The starting design is a helical minibinder of 91 residues, modelled against a metallopeptidase domain-containing protein from the Patescibacteria group.

Target sequence: MIKITLDKNLDKETFLNFFELKAGGVDFGEKIIKSHPTVSKDNYQEYINDYYDKNKEELTKSLLEINDLAQQRQVDFFNAVKDIFKQDFSSKEYCGTLSIFDCNPRYLDKNVFQVYYKRSNQDKLRVIFHEVIHFIFFDYCRANLGGIVNGMDQNQGKYWDLSEIFNVIILNQLAFQKIIKKQEKIFYPKHKEIYSIIEKKWQESDGNMEKFIKESLVALS

Starting design: SMEEELKRLAKNMEGVNSLLYLLVLLRHIAAINGDEKRAKMTVDDLLAMSDEEVKKGLKQGVREGIITEEQAKQLFEAFKKFRSILHGYRN

The binder engages mainly through its fifth helix. There, F82, I85 and L86 lie against a surface that includes target N17, F18, L21, A23, P105 and Y107, while binder R83, H87, Y89 and R90 reach target D153, W160, H130 and F187, respectively. Binder V16 and D44 add contacts along the target stretch from L16 to G24. All structures and outcomes here are computed, and none is measured. Each step is compared with the incumbent, the best design up to that point.

Step 1 swaps D to R at position 44, and predicted binding is much weaker. Binder D44, in the third helix, rests on target A23 and hydrogen-bonds to the backbone of G24. Arginine keeps neither contact, probably because a long, positive side chain cannot replace a carboxylate as a hydrogen-bond acceptor.

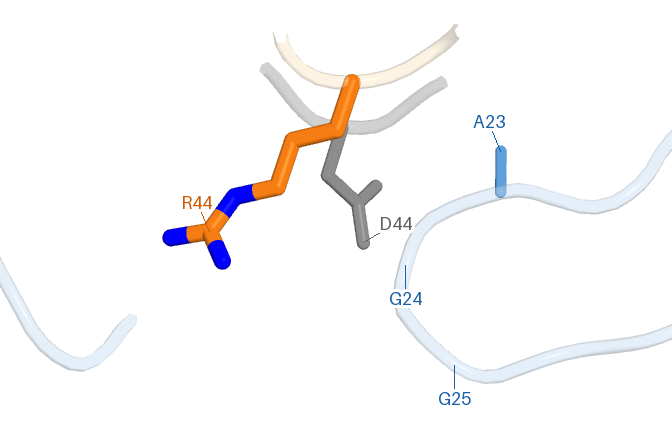
D to R at binder position 44 near target A23, G24 and G25, with the old side chain gray, the new one orange and target residues blue. In every panel, a dashed line is a polar contact in that particular model; some don't hold up in repeat predictions, and the text doesn't count them.

Step 2 swaps D to E at position 44 and is predicted to be harmless. Glutamate retains both contacts and also leans on target G24, suggesting that the acidic group matters more than its exact reach. Without a gain, the incumbent keeps D44.

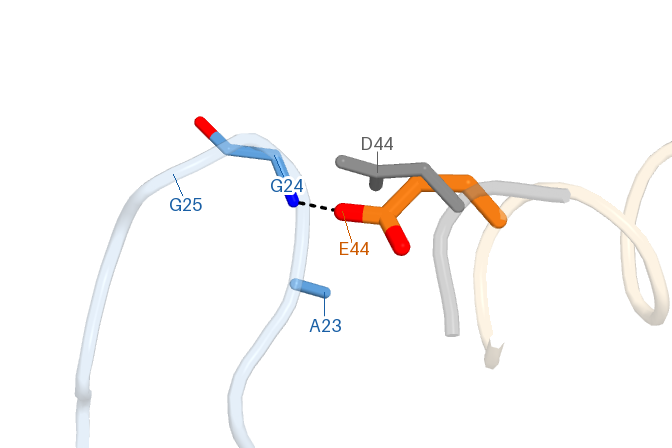
D to E at position 44, near target A23, G24 and G25.

Step 3, V to R at position 43, leaves predicted affinity about level. This third-helix valine only grazes target L21, K22 and A23. Arginine settles against K22 to no evident benefit, and valine stays.

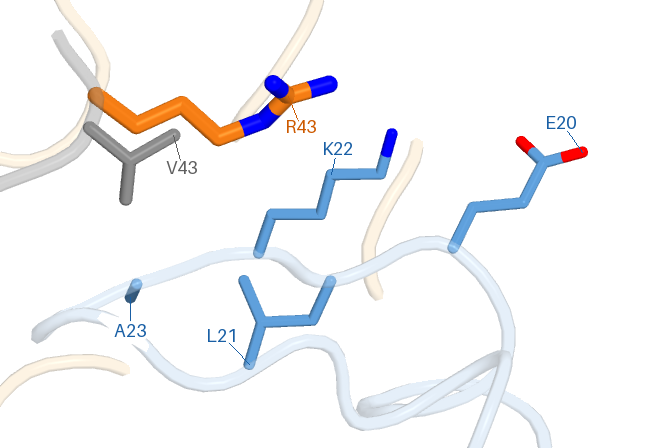
V to R at position 43, beside target E20, L21, K22 and A23.

Step 4 swaps V to I at position 16, and the design is predicted to bind better. This second-helix residue keeps its backbone hydrogen bond with target L16 and its packing on N17, E20 and L21, and now reaches F19 too. The extra carbon plausibly fills the site more fully. Binder N91 also gains a bond to the backbone of target K185, and I16 joins the incumbent.

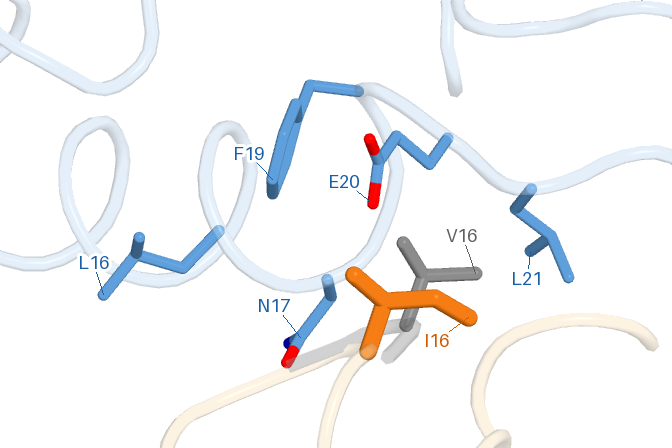
V to I at position 16, with target L16, N17, F19, E20 and L21.

Step 5 combines I to L at position 16 with I to V at position 85, and predicted affinity decreases. The binder's leucine misses target F19, its valine loses target N17 and P105, and its F82 leaves target L21. Both sites appear less well filled, though the cost cannot be assigned to either swap. Both isoleucines stay.

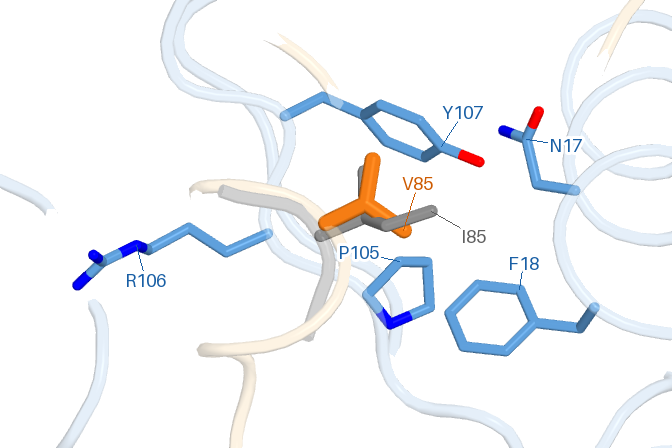
I to V at position 85, with target N17, F18, P105, R106 and Y107.

Step 6, G to L at position 15, is predicted to be very harmful. The binder's loop glycine sits at the fringe of target L16 and N17. The variant has no reliable placement on the target, so contacts cannot explain the result. The loop may need glycine's small size or backbone freedom, and G15 is retained.

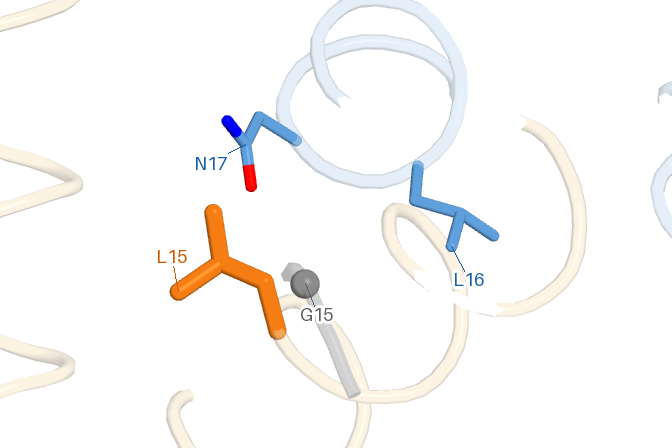
G to L at position 15, with the variant overlaid on the earlier design's pose near target L16 and N17.

Step 7 pairs E to W at position 14 with H to N at position 87, and the result is far inferior by the score. Tryptophan presses on target L16, which the loop glutamate only brushes. Asparagine keeps the bond to the backbone of target N155 but loses histidine's packing on that residue, and binds W160 through its own backbone instead of its side chain. Either swap could be responsible, and neither is kept.

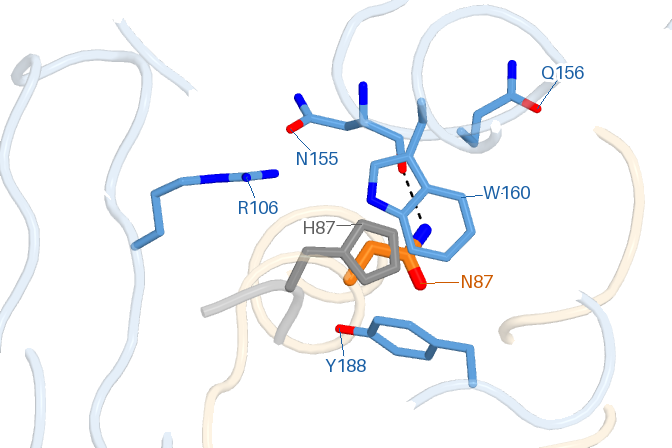
H to N at position 87, among target R106, N155, Q156, W160 and Y188.

Step 8 swaps I to N at position 85, and the design is predicted to bind much worse. Asparagine still meets target F18 and Y107, but loses N17, P105 and the backbone hydrogen bond with R106. Nearby binder contacts with target N17 and L21 also lapse. A small polar amide seems poorly suited to this largely hydrophobic patch, so I85 remains.

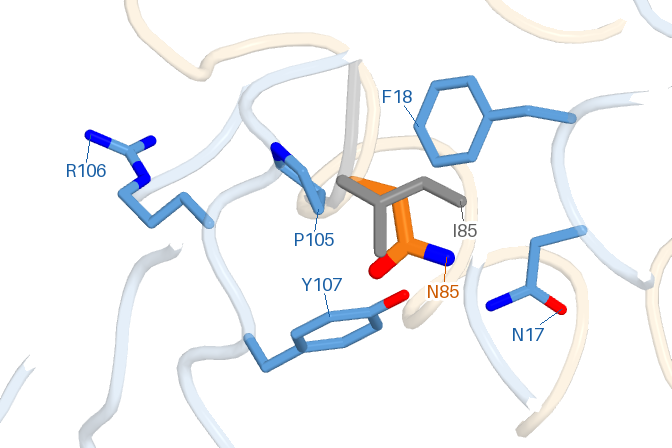
I to N at position 85, with target N17, F18, P105, R106 and Y107.

Step 9, K to E at position 80, makes little difference to predicted binding. This fifth-helix lysine has no stable partner on the target, and glutamate only skims N155, which may be why reversing the charge is tolerated. The incumbent is unchanged.

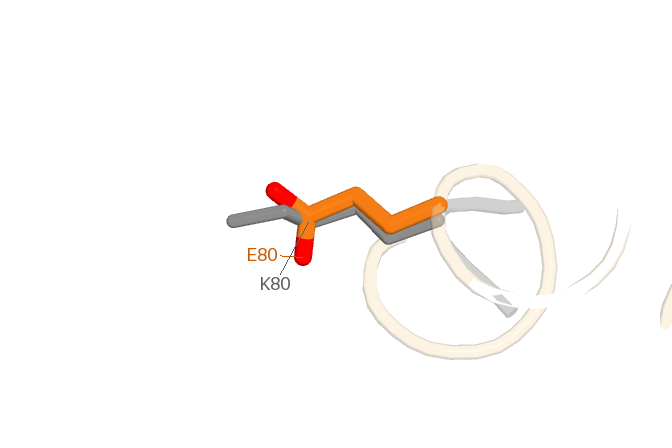
K to E at position 80, with no target residue close enough to be drawn.

Step 10 combines D to S at position 51 with R to L at position 83, and predicted affinity increases. Serine removes a fourth-helix negative charge from beside target D153 and bonds through its backbone to target Q156, as binder M49 now does too. Leucine gives up the salt bridge with D153 but still lies against N155 and Q156. Relief of repulsion and a closer fit are both plausible, though this step cannot separate the swaps. Both are carried forward.

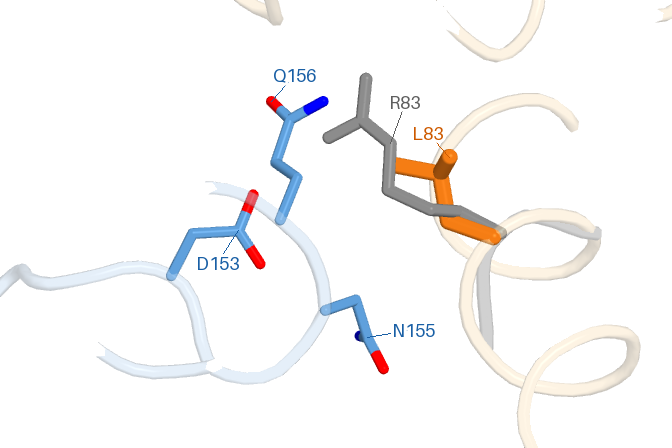
R to L at position 83, near target D153, N155 and Q156.

Step 11 swaps G to N at position 15 and L to H at position 83, and predicted affinity falls sharply. Asparagine gains contacts with target L16 and N17, but the neighboring binder I16 loses its backbone bond with L16 and its packing on E20. Histidine keeps target N155 and loses Q156. A distorted loop would fit step 6, but histidine may share the blame. The incumbent stands.

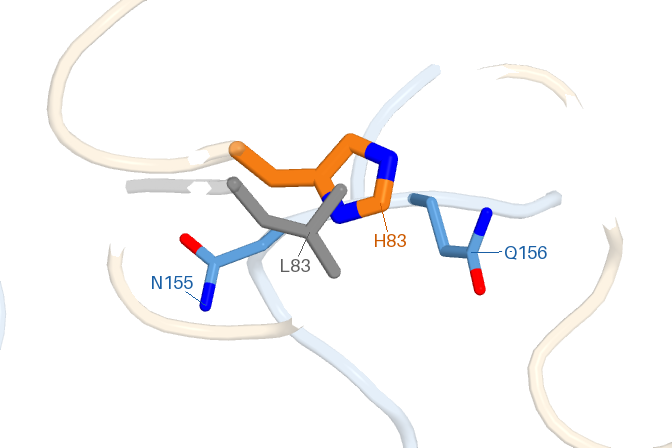
L to H at position 83, beside target N155 and Q156.

In step 12, I to M at position 85 is predicted to be harmless. Methionine preserves the packing on target N17, F18, P105 and Y107 and the backbone bond with R106. The site appears to accept another nonpolar side chain of similar size, but with no advantage, isoleucine stays.

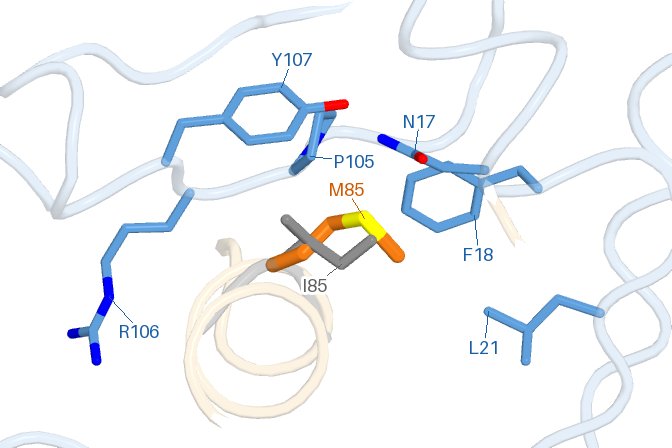
I to M at position 85, with target N17, F18, L21, P105, R106 and Y107.

Step 13 swaps M to S at position 49, with essentially no change in predicted affinity. This binder loop residue bonds to target Q156 through its backbone, which serine can do equally. M49 is retained.

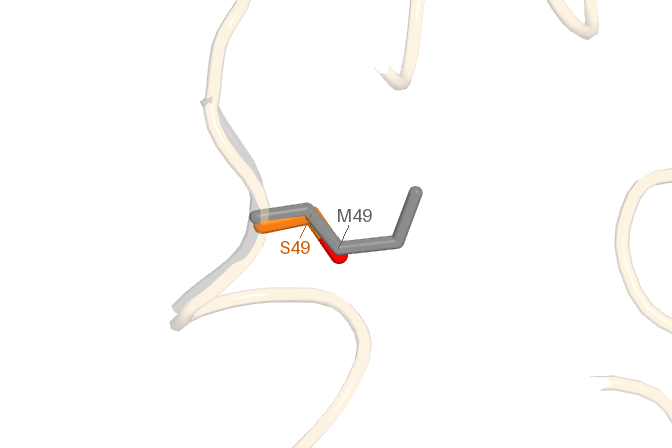
M to S at position 49, with no target residue near enough to be drawn.

Step 14 swaps R to F at position 90, and predicted binding is stronger. Near the end of the fifth helix, arginine rests on target F187, whereas phenylalanine lies against G24, V26 and Y188. The ring likely suits this less polar surface. Bonds also appear from binder S51 to target D153 and from binder H87 to target W160. F90 enters the incumbent.

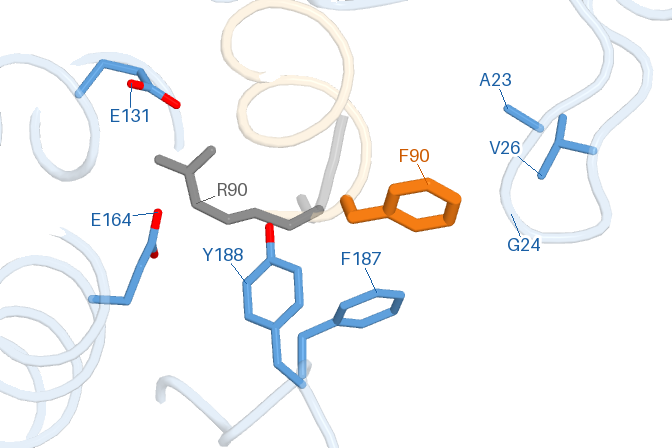
R to F at position 90, among target A23, G24, V26, E131, E164, F187 and Y188.

Step 15 pairs Y to W at position 89 with F to W at position 90 and is predicted to be very harmful. In the incumbent, binder Y89 now lies against target V26, F28, K31 and C103 and forms a backbone bond with N104. W89 loses K31, C103 and that bond, while W90 leaves the phenylalanine's site for target R126, H130 and F187. The larger rings may not fit together, though neither is tested alone. Both are dropped.

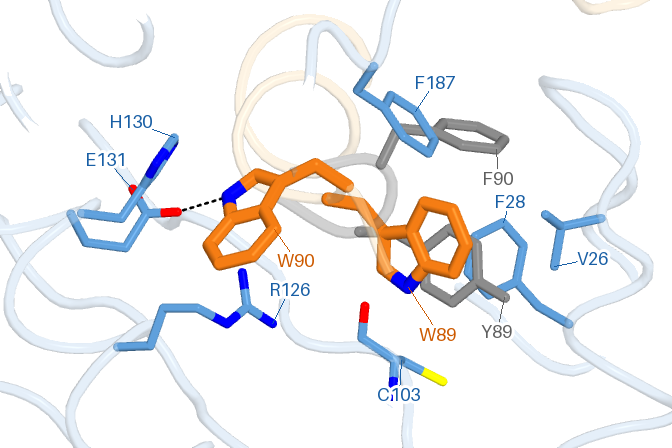
Y to W at position 89 and F to W at position 90, with target V26, F28, C103, R126, H130, E131 and F187.

Step 16 swaps L to R at position 83, and the design is predicted to bind worse. Arginine restores the salt bridge with target D153 and hydrogen-bonds to Q156, but binder M49 and S51 lose their backbone bonds to Q156. This isolates a preference for leucine in this background, perhaps because it lets those residues approach the target. L83 stays.

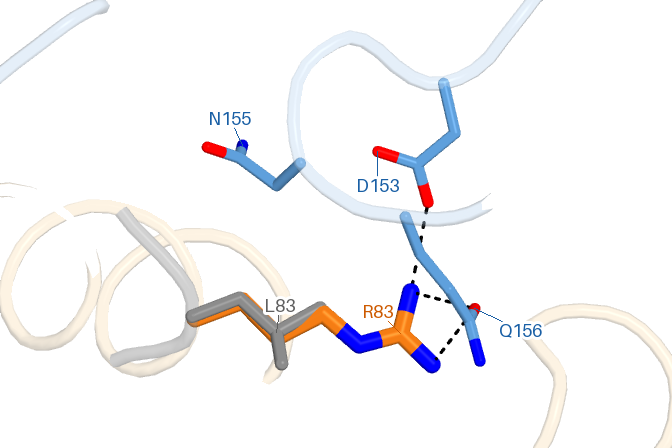
L to R at position 83, near target D153, N155 and Q156.

The best design overall comes from step 14 and carries I16, S51, L83 and F90. It is predicted to bind far better than the start, with a confidently modelled interface.

Final design: SMEEELKRLAKNMEGINSLLYLLVLLRHIAAINGDEKRAKMTVDDLLAMSSEEVKKGLKQGVREGIITEEQAKQLFEAFKKFLSILHGYFN

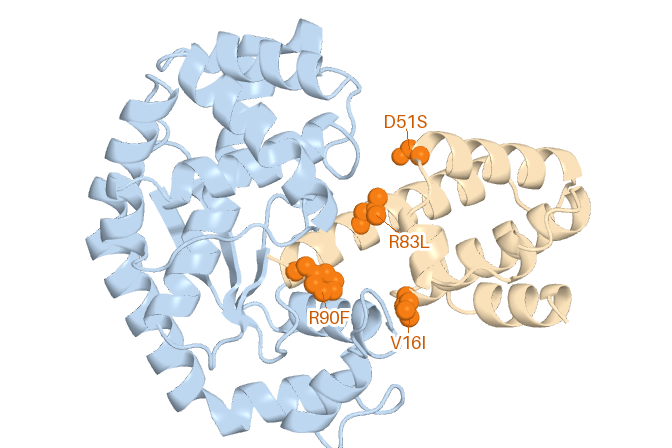
The final complex, with the target pale blue, the binder pale orange and the side chains that differ from the start as orange spheres.

Against this target, the predictions favor a fifth helix that presents well-fitted nonpolar and aromatic side chains. Binder position 85 suits isoleucine or methionine against target F18, P105 and Y107. Position 83 suits leucine beside target N155 and Q156, and position 90 suits phenylalanine against target V26 and Y188. Binder F82, L86, H87 and Y89 also carry the interface, though none is varied alone. Outside that helix, the predictions favor isoleucine at 16, glycine at 15 and an acid at 44 for the backbone of target G24. Serine at 51 is supported only together with leucine at 83, and positions 43, 49 and 80 tolerate the swaps tried. The predictions argue against arginine at 44 or 83, leucine at 15, asparagine at 85 and paired tryptophans at 89 and 90.